# Nanobody variants against the GTP-binding protein Era

The starting design is a nanobody that sits against a helix and a neighbouring strand of its target, the GTP-binding protein Era from Alphaproteobacteria. Every structure and effect on binding here is computed, not measured.

Target sequence: MSRIASEFWVKAYLKTLLLRGISAFVTSRGDDQAGAILIKLVPLDGTSTLYQKGLDLDTGAPTWTVFAQGDESEVDAMIARQRSFDPDLWVLEVENPLNDAHLIDP

Starting nanobody: EVQLVESGGGLVQAGGSLRLSCAASGFSISSNIMDWYRQAPGKQRVVVASITNSGELRYSNSVKGRFTISRDNAKNTVYLQMNSLKPEDTAVYYCAAFVFDSGILVKRYWGQGTQVTVSS

Predicted structure:
Amino acid sequence: MSRIASEFWVKAYLKTLLLRGISAFVTSRGDDQAGAILIKLVPLDGTSTLYQKGLDLDTGAPTWTVFAQGDESEVDAMIARQRSFDPDLWVLEVENPLNDAHLIDP
Amino acid sequence: EVQLVESGGGLVQAGGSLRLSCAASGFSISSNIMDWYRQAPGKQRVVVASITNSGELRYSNSVKGRFTISRDNAKNTVYLQMNSLKPEDTAVYYCAAFVFDSGILVKRYWGQGTQVTVSS
Repeated sequence: MSRIASEFWVKAYLKTLLLRGISAFVTSRGDDQAGAILIKLVPLDGTSTLYQKGLDLDTGAPTWTVFAQGDESEVDAMIARQRSFDPDLWVLEVENPLNDAHLIDP
Repeated sequence: EVQLVESGGGLVQAGGSLRLSCAASGFSISSNIMDWYRQAPGKQRVVVASITNSGELRYSNSVKGRFTISRDNAKNTVYLQMNSLKPEDTAVYYCAAFVFDSGILVKRYWGQGTQVTVSS
């Protein structure tokens, strides 16, 4: 029932990526307890996908949704915009040529 | 061709109100994210208000409760109603659009800006 602290979730997620040999890191640290989390997937082909926590429209359950997808420079502009509105925001970068962030439950 | 044209800026006394307009062409505002940014002298350009295609609204803490973003899809125009203006609101205000095509973020576009000056 209780929500996991944002810092704990981030550390767990990064550990799962480390175990897979996937390079990932925190580019902007957010609020430890309740900071929202953006995940930037970089497949190193000049594009990027940005994930945000949302709701599954069919089930109503929390899920990762694609917030923005396109050229990496344009996704970066979107991230800067989101950080401007929310200074407590976590931003993680996941570099995986296979274009898979291996997202875990939010 | 995508264009954003701001209007409605000017000089106003503190406590006053202004309404900015942003006329868009070359894309539908209803399908995209529309923002207002401002740039005060010597400062970086920062977002102050946003409206998405679903109608979700966001405001920076500095303007929350005083500014209202809205849109008229029939006129393809976004508005910023600015009430209770303060000298700190003095800036060039820019309309911006994050334009998507079939779910892909194509580009962010900027208008030319409109000057708002709030005298004490």

Numbering runs sequentially along each chain, not by an antibody scheme. On the target helix, Arg81 forms a salt bridge with binder Asp35 and a hydrogen bond with Ser50, while target Phe85 rests against binder Val47, Ser50 and Arg58. In the binder's CDR3 loop, Phe98 covers target Ala77, Met78 and Arg81. Binder Ile104 and Leu105 meet the strand at target Gln69, and Leu105, Lys107 and Arg108 reach target Glu74.

## Step 1

Which binds more tightly, the p.Phe100Trp variant or the starting design?

Result: The starting design, by a wide predicted margin. Binder Phe100 only grazes target Met78, yet with tryptophan the complex cannot be modelled reliably. The larger ring may not fit between helix and strand.

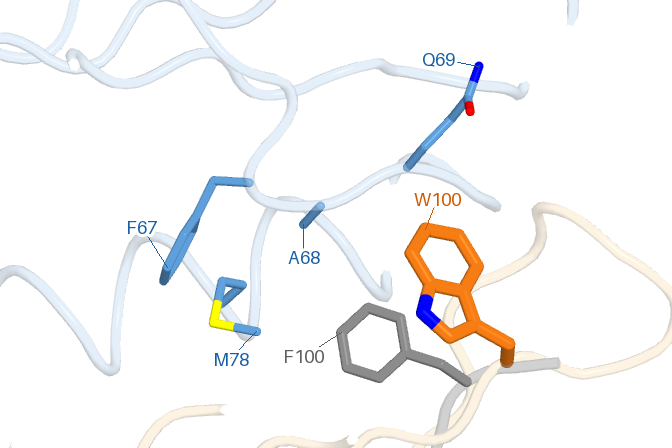
Swap p.Phe100Trp, with the old side chain gray, the new one orange and target Phe67, Ala68, Gln69 and Met78 blue. Each close-up shows one of several predicted models, with close polar atoms joined by dashes; the discussion ignores those that don't recur across predictions.

## Step 2

If the running best acquires p.Asp35Glu, which way does binding move?

Result: Sharply downward, the prediction says. Binder Asp35, in CDR1, pairs with target Arg81, whereas the variant finds no convincing placement. Glutamate keeps the charge, so its extra length is the likely problem.

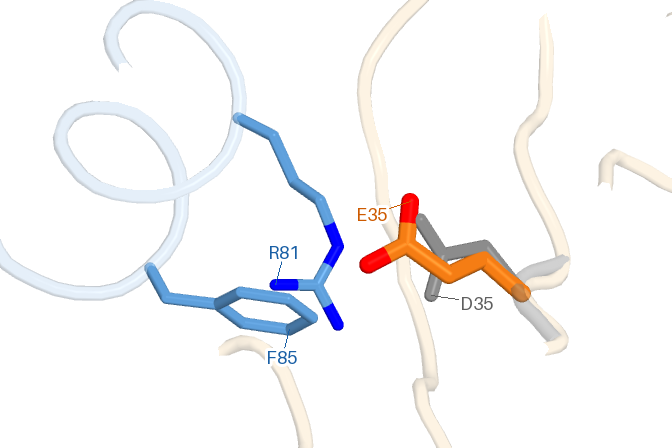
Swap p.Asp35Glu, overlaid on the earlier pose, with target Arg81 and Phe85.

## Step 3

What effect does p.Ile104Gln have on binding?

Result: A very unfavourable predicted effect. Binder Ile104 lies against target Gln69, and glutamine leaves the docking uncertain. This position may need a nonpolar side chain.

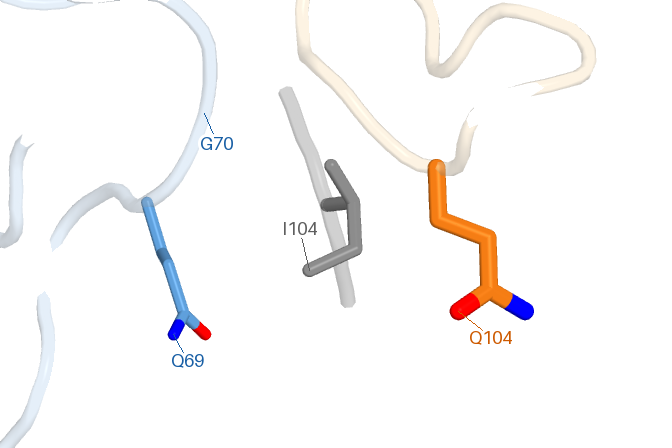
Swap p.Ile104Gln, overlaid on the earlier pose, with target Gln69 and Gly70.

## Step 4

Is p.Phe98Trp an upgrade?

Result: Yes, a predicted upgrade, and it becomes the running best. Like phenylalanine, binder Trp98 presses on target Ala77, Met78 and Arg81. Its broader ring probably covers their nonpolar portions more fully.

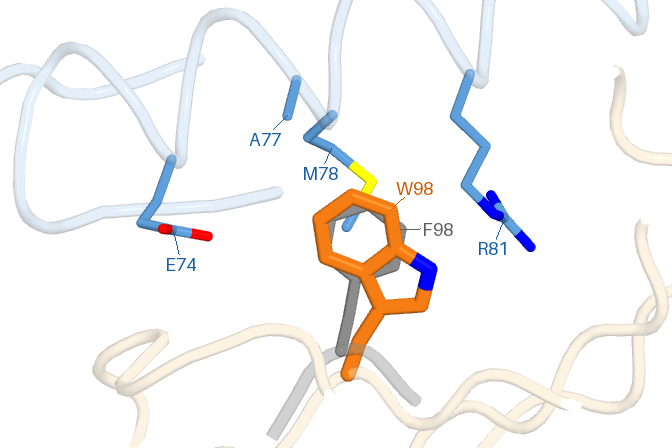
Swap p.Phe98Trp beside target Glu74, Ala77, Met78 and Arg81.

## Step 5

Does the p.Tyr59Gly variant gain or lose affinity?

Result: It loses predicted affinity and is set aside. Binder position 59 hardly reaches target Phe85 with either residue, so contacts do not explain the loss. Flexible glycine may loosen CDR2.

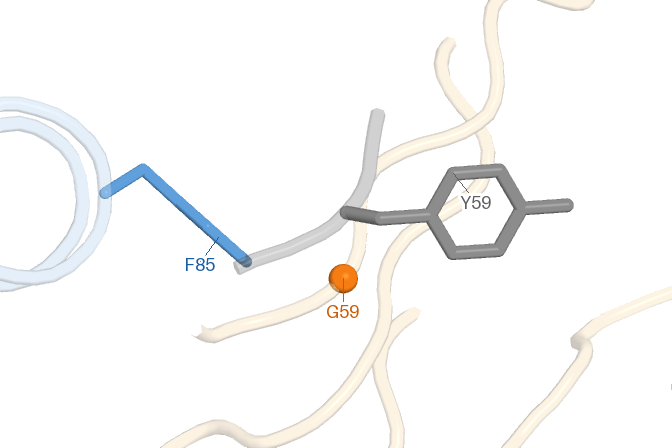
Swap p.Tyr59Gly near target Phe85.

## Step 6

How does p.Trp98Tyr rank against the running best?

Result: Far below it in predicted binding. Binder Trp98 covers target Ala77, Met78 and Arg81, while tyrosine yields no dependable complex. A smaller ring with a polar hydroxyl may suit this patch poorly.

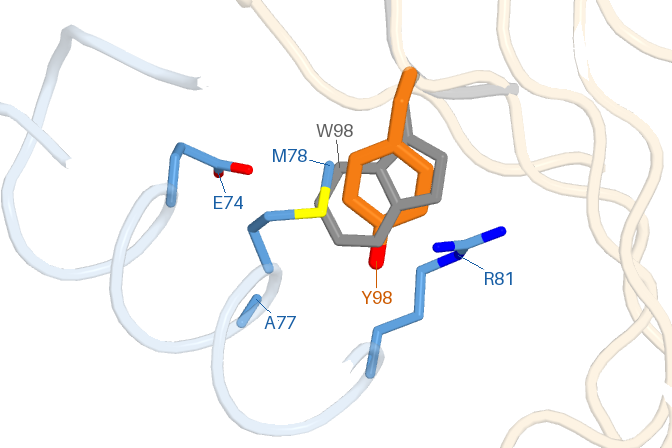
Swap p.Trp98Tyr beside target Glu74, Ala77, Met78 and Arg81.

## Step 7

Which binds more tightly, the p.Arg108Lys variant or the running best?

Result: The running best is predicted to, by far. In that design binder Arg108 only brushes target Glu74 and Ala77, yet lysine leaves the binding mode unresolved. Such light contacts do not explain the drop, but positive charge alone seems insufficient.

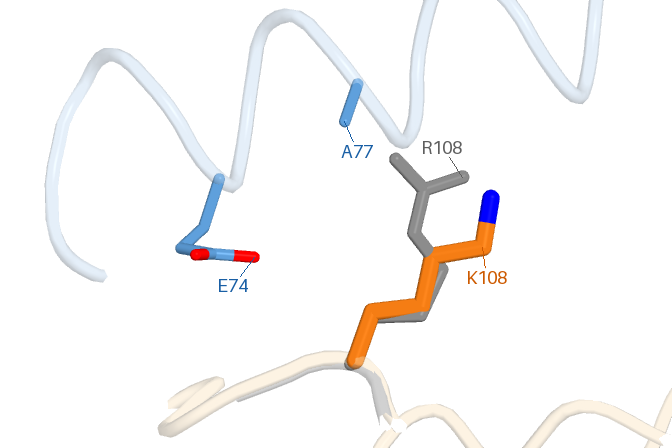
Swap p.Arg108Lys near target Glu74 and Ala77.

## Step 8

Where would binding move if the running best took on p.Asp35Gln?

Result: Steeply downward, as modelled. Neutral glutamine cannot reproduce the salt bridge from binder Asp35 to target Arg81, and no reliable arrangement emerges. Since glutamate also fares badly, the site probably needs a side chain as short as aspartate, ideally with its charge.

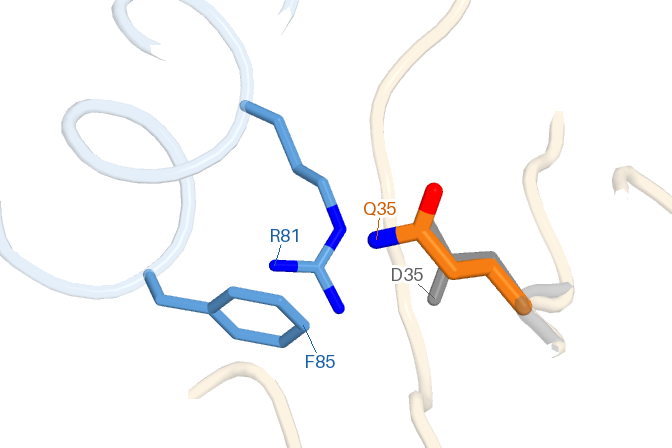
Swap p.Asp35Gln, overlaid on the earlier pose, with target Arg81 and Phe85.

## Step 9

How does p.Ser50Trp affect binding?

Result: Predicted binding suffers badly. Binder Ser50, in CDR2, hydrogen-bonds to target Arg81 and nestles against Phe85. With tryptophan the nanobody cannot be placed with confidence, plausibly because the ring has no room.

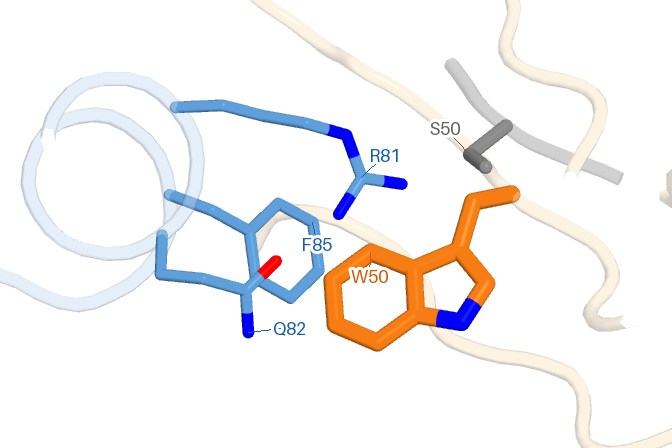
Swap p.Ser50Trp beside target Arg81, Gln82 and Phe85.

## Step 10

Is p.Ile104Leu an upgrade?

Result: No, more of a predicted sidegrade, so isoleucine stays. In the running best, binder Ile104 skims target Gln69 and Gly70. Leucine, similarly sized and nonpolar, makes firmer contact with Gln69 to no clear benefit.

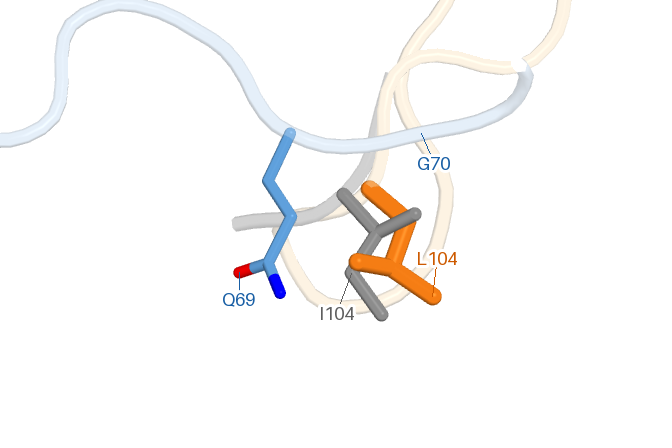
Swap p.Ile104Leu near target Gln69 and Gly70.

## Step 11

Does p.Leu105Asn raise or lower affinity?

Result: It raises predicted affinity and is carried forward alongside Trp98. Binder Leu105 has a backbone hydrogen bond to target Gln69 and leans on Glu74, whereas Asn105 only grazes target Gln69 and Gly70. Binder Val106 now supplies the backbone bond to Gln69, and binder Phe100 settles against target Ala68. The gain may come from the loop realigning along the strand.

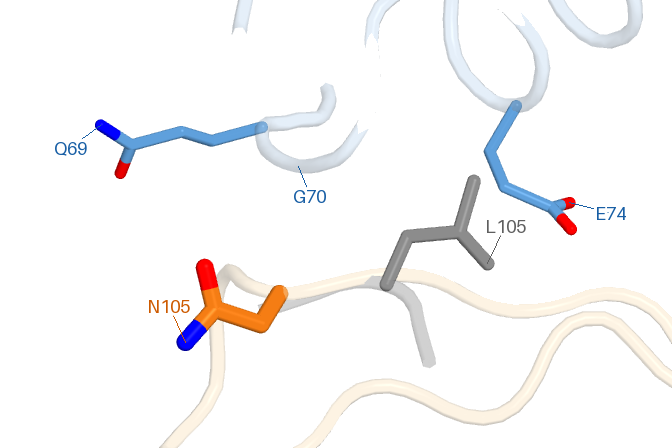
Swap p.Leu105Asn with target Gln69, Gly70 and Glu74.

## Step 12

Where does p.Phe100Tyr rank against the running best?

Result: Level with it in predicted binding, so phenylalanine remains. Binder Phe100 rests on target Ala68, while tyrosine hydrogen-bonds to the backbone of target Phe67. The exchange appears to be an even one.

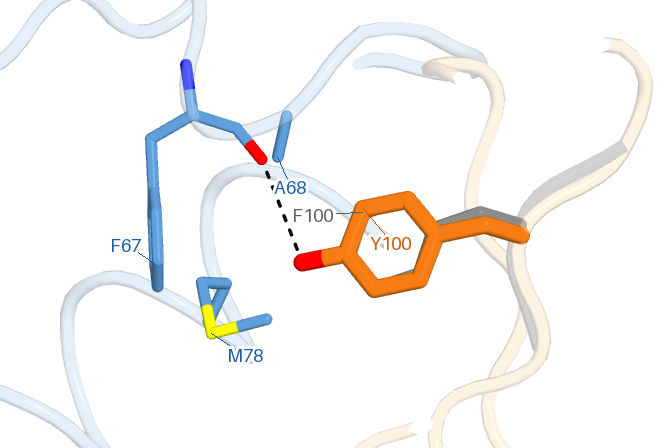
Swap p.Phe100Tyr with target Phe67, Ala68 and Met78.

## Step 13

With Asn105 in place, which binds more tightly, the p.Trp98Tyr variant or the running best?

Result: The running best, by a large computed margin. Binder Tyr98 still meets target Met78 and Arg81 but loses tryptophan's contact with Ala77. Binder Ile104 picks up target Val66, which apparently cannot offset the poorer coverage of the helix.

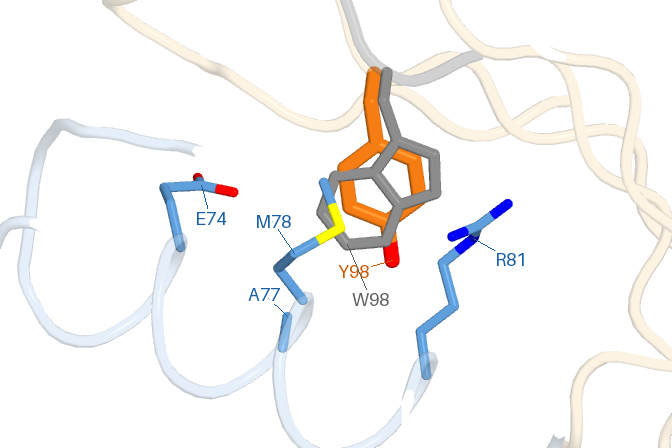
Swap p.Trp98Tyr with target Glu74, Ala77, Met78 and Arg81.

## Step 14

If the running best acquires p.Ser50Arg, which way does binding go?

Result: Far downward, by prediction. Binder Ser50 fits against target Arg81 and Phe85, but arginine gives no trustworthy complex. Crowding is a likely cause, as with tryptophan, perhaps worsened by repulsion from Arg81.

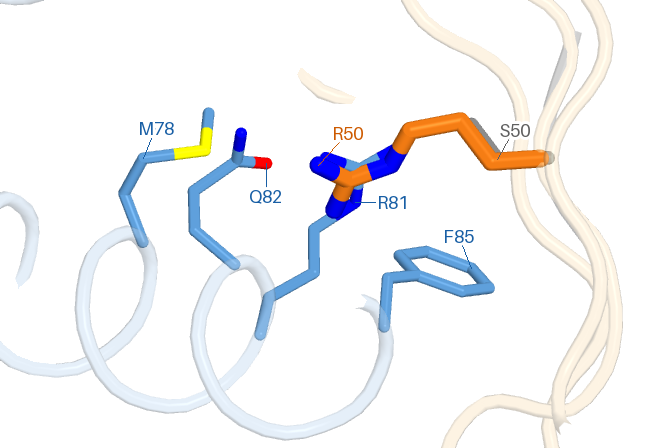
Swap p.Ser50Arg, overlaid on the earlier pose, with target Met78, Arg81, Gln82 and Phe85.

## Step 15

What does p.Arg108Phe do to binding?

Result: Predicted binding suffers, and arginine stays. Binder position 108 keeps its backbone hydrogen bond to target Glu74, so that contact does not account for the loss. Since lysine also falls short, arginine's flat, charged tip may matter.

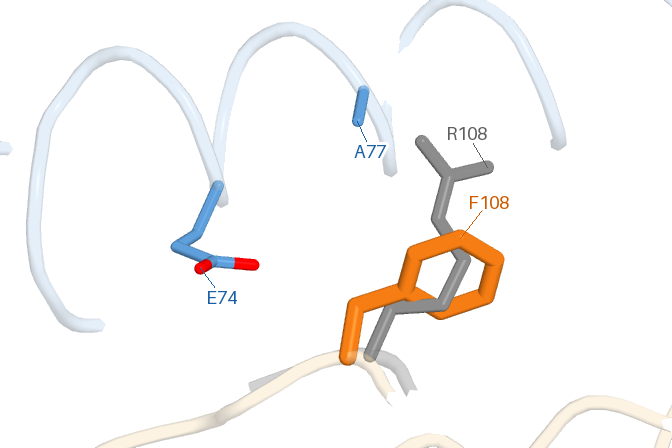
Swap p.Arg108Phe near target Glu74 and Ala77.

## Step 16

Is p.Ile104Leu an upgrade on the current running best?

Result: Yes, a predicted upgrade, and it is kept. Binder Ile104 lies against target Gln69, whereas Leu104 meets nonpolar target Val66 and bonds backbone to backbone with Gln69. Binder Gly103 adds a backbone hydrogen bond to Gln69. The same swap is neutral in step 10, so its benefit seems to depend on Asn105.

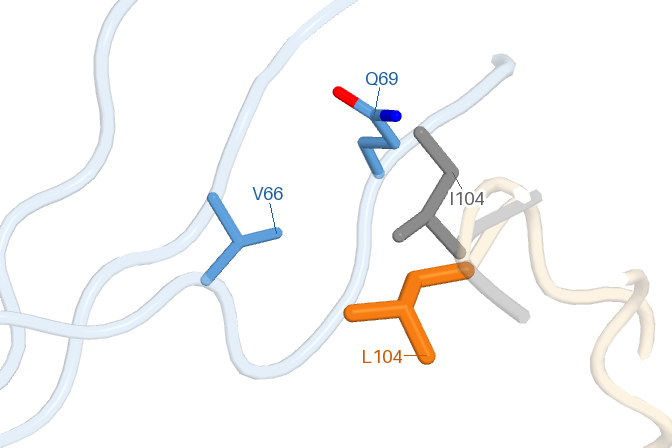
Swap p.Ile104Leu with target Val66 and Gln69.

## Step 17

How should p.Ser50Tyr be ranked against the running best?

Result: Far below it in predicted binding. Binder Tyr50 touches target Arg81 and Phe85 but gives up serine's hydrogen bond to Arg81. As with the other replacements here, added bulk seems a poor trade for a compact polar contact.

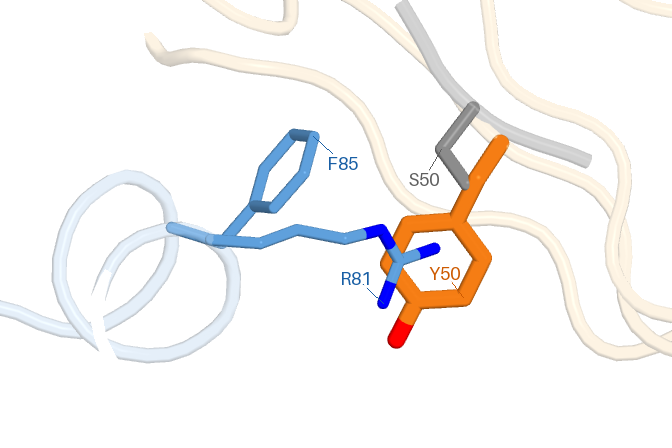
Swap p.Ser50Tyr beside target Arg81 and Phe85.

## Which design ranks highest?

The overall best carries p.Phe98Trp/p.Ile104Leu/p.Leu105Asn. Its predicted binding is far better than the starting design's, and its interface is modelled with confidence.

Final nanobody: EVQLVESGGGLVQAGGSLRLSCAASGFSISSNIMDWYRQAPGKQRVVVASITNSGELRYSNSVKGRFTISRDNAKNTVYLQMNSLKPEDTAVYYCAAWVFDSGLNVKRYWGQGTQVTVSS

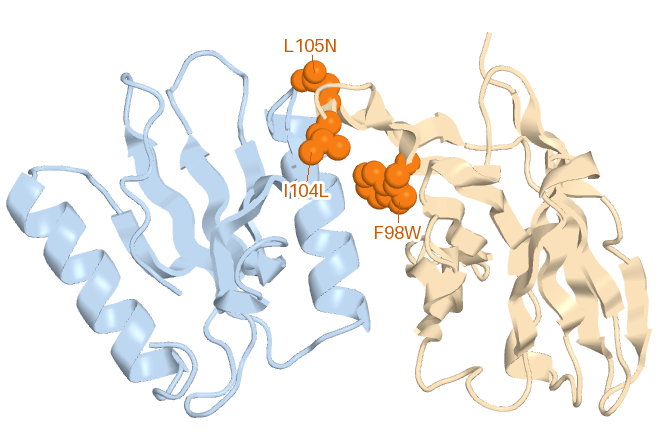
The whole final complex, with the target pale blue, the binder pale orange and the side chains that differ from the start as orange spheres.

## What does this target want from a binder?

On the helix, the predictions favour short partners for target Arg81: an aspartate at binder position 35 and a serine at 50, with binder Val47 and Arg58 against target Phe85. A broad tryptophan at binder position 98 best covers target Ala77, Met78 and Arg81.

Along the strand, they favour backbone hydrogen bonds from binder Gly103, Leu104 and Val106 to target Gln69, with Asn105 making little contact itself. Nonpolar side chains complete the fit: binder Leu104 on target Val66, and binder Phe100 and Val106 on target Ala68. Tyrosine appears equally acceptable at 100. Binder Lys107 and Arg108 engage target Glu74.

In the binder, the predictions argue against longer side chains at 35, bulk at 50, glycine at 59, tyrosine at 98, tryptophan at 100, glutamine at 104, and lysine or phenylalanine at 108.